Scientist: The target is an NAD(P)H-dependent FAD/FMN reductase from Alphaproteobacteria. Its site spans two helices and nearby loops, faced by a 71-residue minibinder.

Target sequence: MTLRIAAFAGSLSSPSRTRALVEQAAGRTALRFGGTAVTYDLTDLQPSLGRAATLDDLDPTARGIVGDILSADALIVGSPVYKGSYAGLFKHLFDLIDPATLAGKPVLLTATGGGDKHALVIEHQLRPLFAFFEAAVLPTGVYAGGADFCGGQPAAPALLDRLDRAVTQFAPFVERRHAALSTAA

Starting binder: GKERLAALAERYFAVFDIALEHHDEIVARGGPGSATEEERAIDEELPRLLDELKRLMREAQEEAEEEERRQ

Here is the predicted structure of the unmutated complex.
């Protein structure tokens, strides 16, 4: 079965730098490992996400998207930095999710912000959240500030190098998946 | 300079989009084993082109930084 990558941006903006970043990371992953990628953002989950108290409160489209995220072989998440942390609706989505569904799942963490001071949101906010889920979070997180973008795309060469380095860290999980599929056949 | 970096970045993402679209079409049709000779040649060339464009972007960024220091 083809490797499935899901990317999720905690942004309601259009255009969205956060969406562009996770979409680039997912595309690089798909190209490197021979997979397919799909990118979602908060606009795909609204309006029902904002009013949901449980996963069952999501409308069918949003529930289907959450299902795609939870069943993906690799997950790439990103949030804009708002008030020193991830976006509120980003957190709310993960409040609805059964932690067991993300245990062991390889996850790349990303974030976007206005300047260098916000880069630590990955280590101080995002990584602890996904550690609760016992996700297999990749060692390299990717932060992009405004100066890293050109025409809405993550264009800084150093950023692209860091994206490539982070993406390569999916390799052990892809290899274990390949070995498991070969044994089952 | 800055203008060259922006132009190169635009070309980089145009090539990247082509690479991804090409990849997605092959996967949708039945996977890598279904690739034609032309499709395989494209698969081999696009990563090389992306690497070269990134190298040129690095050079353009260095030129832009040098120009700023002289101002």
């Amino acid at each position: 079965m083809t490797l499935r990558i899901a990317a999720f941006a905690g942004s309601l903006s259009s255009p969205s730098r956060t969406r562009a970043l996770v979409e680039q990371a997912a595309g690089r992953t798909a190209l490197r490992f021979g997979g397919t990628a799909v990118t979602y953002d908060l606009t795909d989950l609204q309006p029902s996400l904002g009013r949901a108290a449980t996963l069952d409160d999501l409308d069918p489209t949003a529930r289907g998207i959450v299902g795609d995220i939870l069943s993906a072989d690799a997950l790439i998440v990103g949030s804009p930095v708002y008030k020193g942390s991830y976006a509120g609706l980003f957190k709310h989505l993960f409040d609805l999710i059964d932690p067991a569904t993300l245990a062991g799942k390889p996850v790349l963490l990303t974030a976007t912000g206005g300047g260098d001071k916000h880069a630590l949101v990955i280590e101080h906010q995002l990584r602890p959240l996904f550690a609760f889920f016992e996700a297999a979070v990749l060692p390299t997180g990717v932060y992009a500030g405004g100066a890293d973008f050109c025409g809405g795309q993550p264009a800084a060469p150093a950023l692209l190098d860091r994206l490539d380095r982070a993406v390569t860290q999916f390799a052990p999980f892809v290899e274990r998946r390949h070995a498991a599929l070969s044994t089952a056949a | 300079g800055k203008e060259r970096l922006a132009a190169l970045a635009e070309r980089y993402f145009a090539v990247f989009d082509i690479a991804l679209e090409h990849h997605d079409e092959i996967v949708a049709r039945g996977g890598p084993g279904s690739a034609t000779e032309e499709e395989r040649a494209i698969d081999e060339e696009l990563p090389r082109l992306l690497d070269e464009l990134k190298r040129l972007m690095r050079e353009a960024q260095e030129e832009a930084e040098e120009e700023e220091r002289r101002q």

Colleague: Every structure and binding outcome here comes from computation, not measurement. The binder's first helix lays aromatic and aliphatic side chains across the site, while its second offers positive charges to target D161 and D164.

Scientist: Binder L5, in the first helix, has no steady contact with the target. Hypothetically, would L5F make binding worse or better?

Colleague: Far better, by prediction. F5 rests against target C150, A155 and P157, although binder Q61 loses P157. The larger ring probably reaches a nonpolar patch that leucine misses. This becomes the working design.

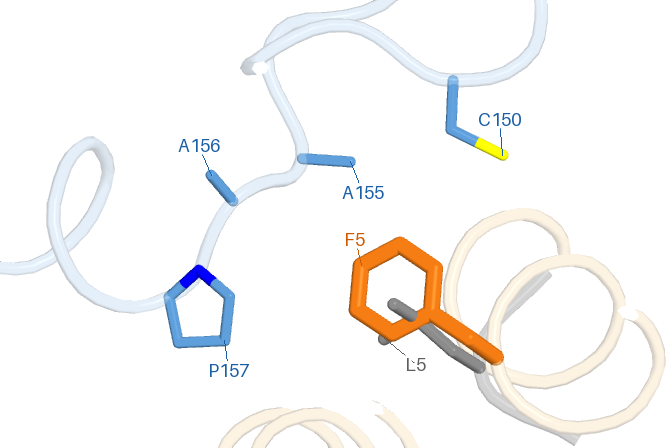
L5F beside target C150, A155 and P157, with the old side chain gray, the new one orange and target residues blue. The close-ups each come from a single predicted structure, whose polar contacts are dashed; some don't hold up in repeat predictions, and the text doesn't count them.

Scientist: Binder Y12 hydrogen-bonds to target R28 and touches L160, while binder F16 lies against target Q24, G27, R28 and L31. On the second helix, K54 pairs with target D161 and D164. Would Y12Q/F16Y/K54R bind less well than the working design?

Colleague: Yes, far less well in the model. The binder shifts, and none of the new residues holds a steady contact. The blame can't be divided among them.

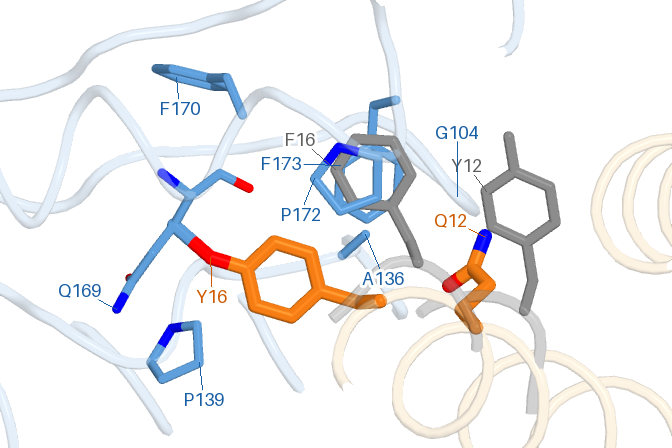
F16Y and Y12Q, with the old binder laid onto the new pose, near target P139, F170 and F173.

Scientist: Binder P47, in the second helix, makes no lasting target contact. Does P47R compromise recognition?

Colleague: Yes, predicted recognition suffers badly, and the binder has no reliable placement. The contacts don't explain why.

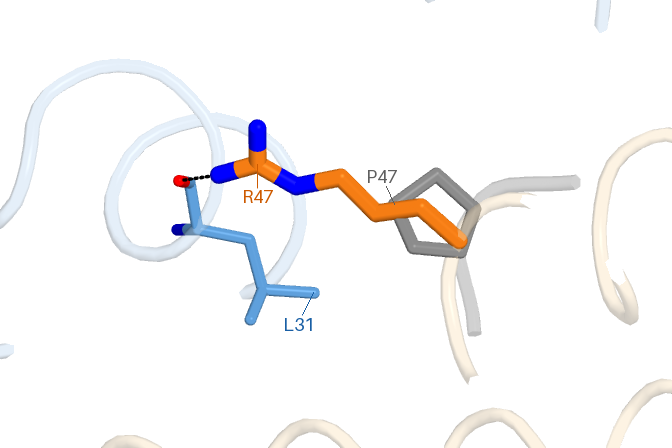
P47R beside target L31.

Scientist: F5D/Y12H/F16Y replaces the binder rings lying on target C150, L160 and L31, respectively. True or false: it binds less tightly than the working design.

Colleague: True, it is expected to bind far less tightly. H12 keeps the tyrosine's contacts and Y16 keeps most of the phenylalanine's, but D5 loses its patch. Aspartate probably suits that nonpolar surface poorly, though it isn't tested alone. Binder D51 also comes near the like-charged target D164.

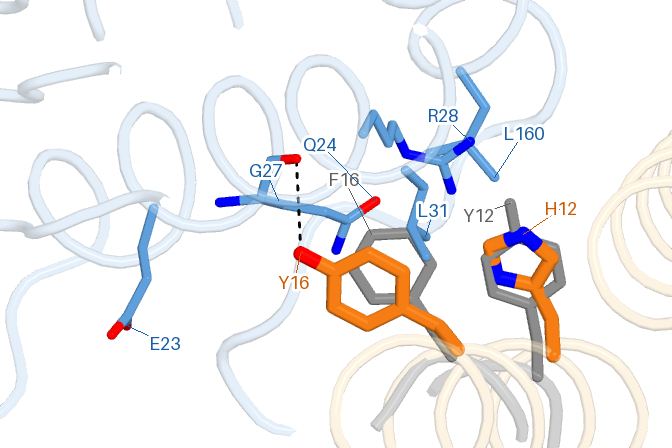
F16Y and Y12H among target Q24, R28, L31 and L160.

Scientist: Quick question: does F16Y alone, changing the ring against target Q24, G27, R28 and L31, improve binding?

Colleague: No, computed binding is far worse. Y16 hydrogen-bonds to the backbone of target Q24 and R28 but stops packing against R28, and binder V27 loses target T36. Perhaps accommodating the hydroxyl costs more than it returns in this particular design.

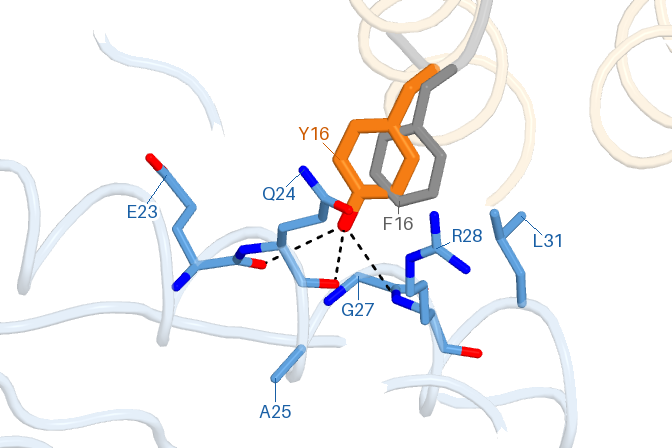
F16Y against target Q24, G27, R28 and L31.

Scientist: F5Y/Y12I/K54R alters the binder's contacts with target C150, R28 and the two aspartates. Hypothetically, would binding be worse or better?

Colleague: Far worse, as modelled, with no dependable bound arrangement. Disturbing three anchoring points together may be too much.

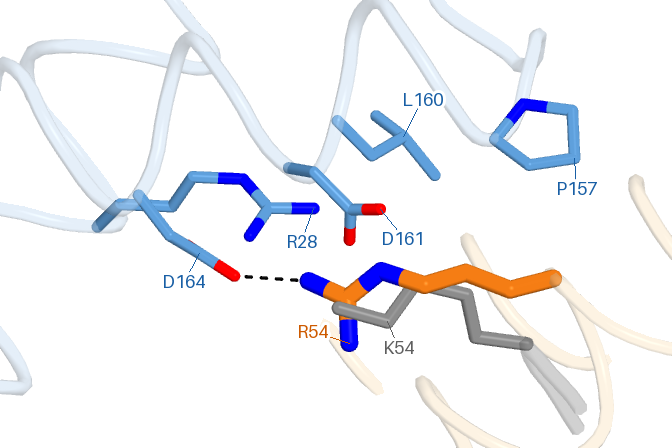
K54R near target P157, L160, D161 and D164.

Scientist: F5N/F16I/R58K removes the rings on target C150 and L31, plus the second-helix arginine that touches target P157 and pairs with D161. Would it bind less well?

Colleague: Yes, predicted binding falls sharply, and no convincing pose emerges. Losing both broad aromatic surfaces is a plausible cause.

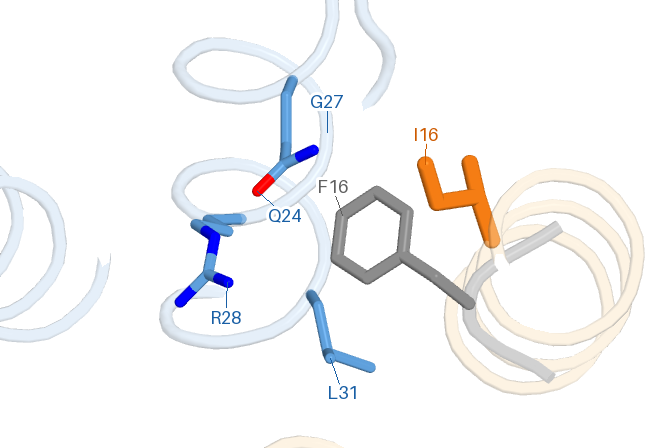
F16I beside target Q24, G27, R28 and L31.

Scientist: In the working design, first-helix F13 leans on target Q153. Does F13Y compromise recognition?

Colleague: Yes, severely, according to the prediction. Yet Y13 keeps that contact and hydrogen-bonds to target Q24 and the backbone of P154. The contacts don't account for the loss, though taking the hydroxyl out of water may be costly.

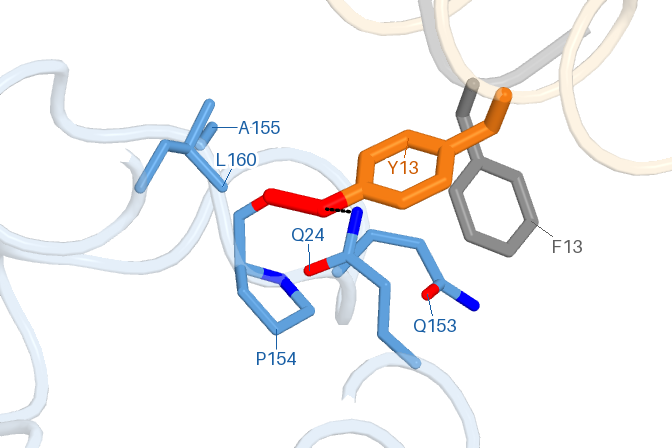
F13Y among target Q24, Q153 and P154.

Scientist: Binder F16 and its helix neighbor A19 both touch target L31, while second-helix E44 has no steady partner. True or false: F16Y/A19L/E44A binds less tightly.

Colleague: False; it is predicted to bind more tightly, and all three changes enter the working design. Y16 hydrogen-bonds to the backbone of target R28, L19 meets target L31, and A44 stays clear. Binder H23 gains target A30, while the contact with target T36 and the salt bridge to D164 disappear. Since F16Y alone fares badly, one or both companions presumably matter. Leucine may cover L31 more fully than alanine.

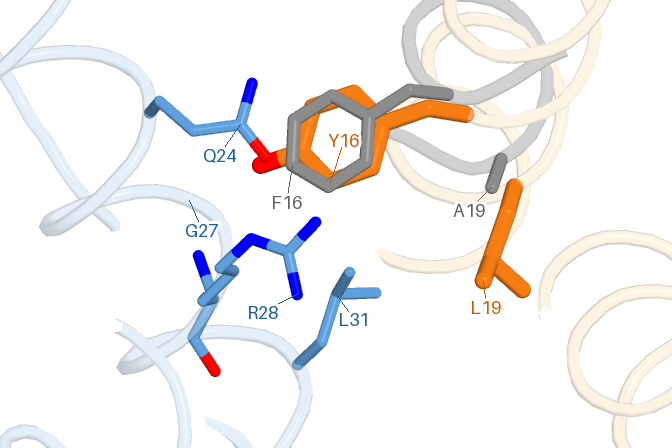
F16Y and A19L against target Q24, G27, R28 and L31.

Scientist: Y16M/M57L/R58A replaces that tyrosine, the second-helix methionine on target A155, and the arginine paired with target D161. Quickly, does it bind better?

Colleague: No, modelled binding stays about the same, so the working design stands. M16 and L57 only graze the target, and A58 keeps target P157 without the salt bridge. Binder F13 picks up target Q24 and P154, which may compensate.

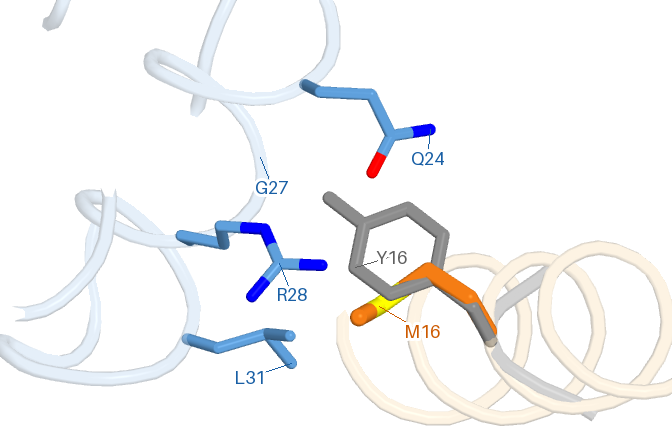
Y16M beside target Q24, G27, R28 and L31.

Scientist: Binder F5, L19 and R58 meet target C150, L31 and D161, respectively. Would F5M/L19I/R58V hypothetically make binding worse or better?

Colleague: Far worse, by prediction, with no trustworthy placement. Flexible methionine may replace the ring poorly, and beta-branched isoleucine and valine may destabilize the helices.

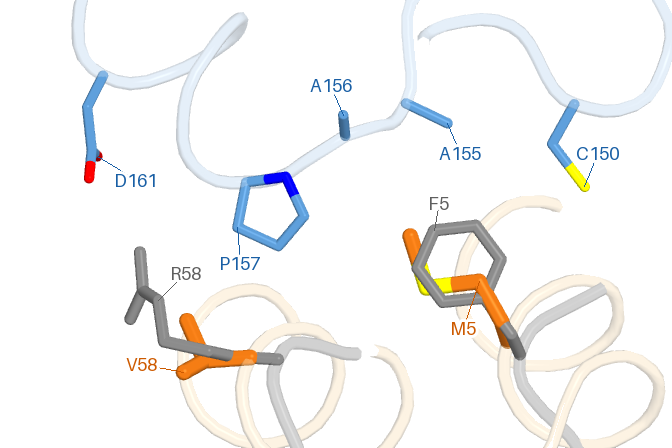
F5M and R58V near target C150, A155, P157 and D161.

Scientist: Binder H22 in the first helix, and E37 and P47 in the second, all lack steady target contacts. Would H22N/E37P/P47R bind less well than the working design?

Colleague: No, it is expected to bind better, and all three carry forward. R47 lies against target L31 and hydrogen-bonds to its backbone, while N22 and P37 make no steady contact. Among other adjustments, binder P32 meets target G34. Arginine's reach may help, but P47R alone does badly in the earlier setting, so any benefit seems to depend on the surrounding sequence.

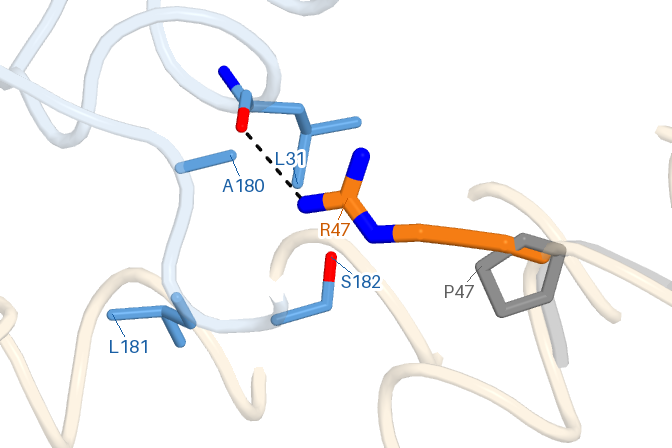
P47R with target L31, A180, L181 and S182.

Scientist: F5M/R47Y/M57S replaces that arginine and two binder residues touching target A155. Does it compromise recognition?

Colleague: Yes, computed recognition is much poorer, and the pose is uncertain. Thinner packing around target A155 and loss of the arginine's hydrogen bond could both contribute.

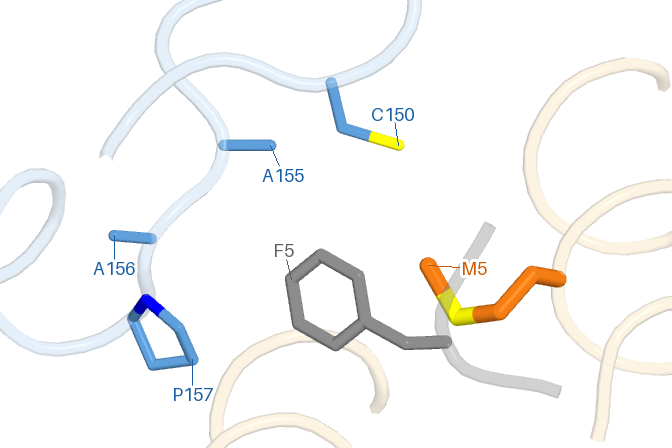
F5M, laid onto the earlier design's pose, beside target C150, A155 and P157.

Scientist: First-helix A6 just brushes target C150, Y12 holds target R28 and L160, and second-helix D43 has no steady partner. True or false: A6I/Y12V/D43I binds less tightly.

Colleague: True, far less tightly in the prediction, which finds no settled pose. Valine is short and lacks tyrosine's hydroxyl, which may matter, but the other changes could share the blame.

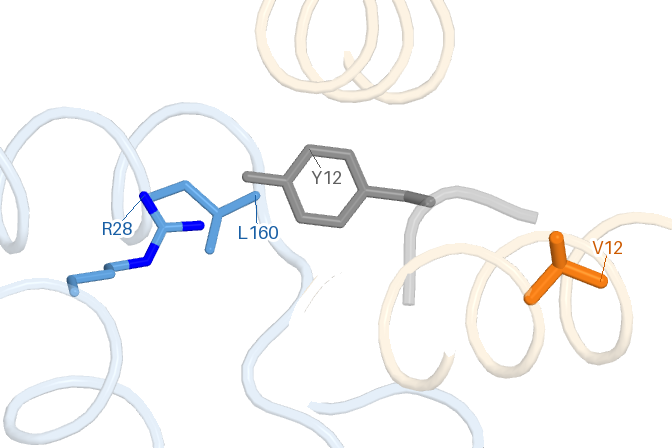
Y12V, laid onto the earlier design's pose, near target R28 and L160.

Scientist: Binder F13 touches target Q24, Q153 and A155, Y16 bonds to the backbone of target Q24 and R28, and second-helix I42 has no lasting contact. Quick question: does F13P/Y16F/I42E improve binding?

Colleague: No, predicted binding is far worse. The binder moves, none of the new residues keeps a steady contact, and binder F5 and R47 lose target C150 and L31, respectively. Proline may distort the first helix.

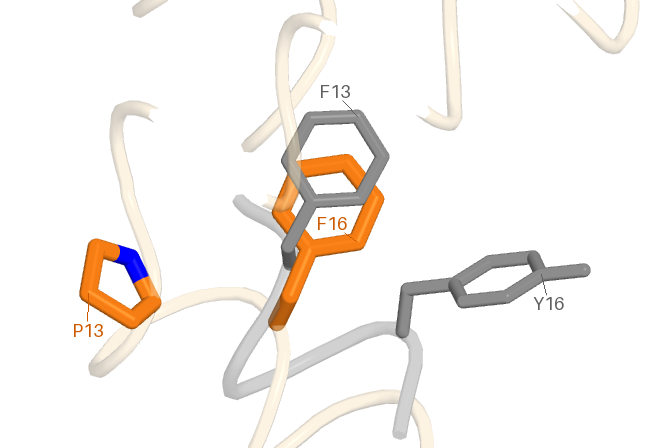
Y16F and F13P, with the old binder laid onto the new pose and no target residue close enough to draw.

Scientist: Which design is best overall?

Colleague: The one carrying L5F/F16Y/A19L/H22N/E37P/E44A/P47R. It is predicted to bind far better than the start, with a confidently modelled interface.

Its sequence: GKERFAALAERYFAVYDILLENHDEIVARGGPGSATPEERAIDAELRRLLDELKRLMREAQEEAEEEERRQ

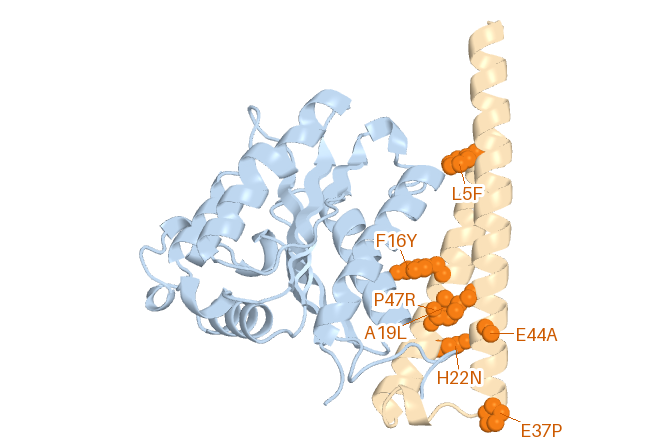
The whole final complex, with the target pale blue, the binder pale orange and side chains that differ from the start as orange spheres.

Scientist: What does this target want from a binder?

Colleague: The predictions favor an aromatic face on the first helix. Phenylalanine at binder position 5, against target C150, A155 and P157, has the clearest support. Position 13 prefers phenylalanine to tyrosine, and Y12 links target R28 and L160. Around target L31, they favor binder L19, L20 and H23 for packing, with Y16 and R47 bonding to the target backbone, though those two appear in improved designs only alongside other changes. On the second helix, K54 and R58 complement the target's aspartates, yet R58, M57 and Y16 can be replaced together at little predicted cost.

The predictions discourage proline at binder position 13 and replacing F5 or Y12, although that evidence comes from combined changes. They also warn against adding a hydroxyl just to gain hydrogen bonds, since the bonds can form while modelled binding falls.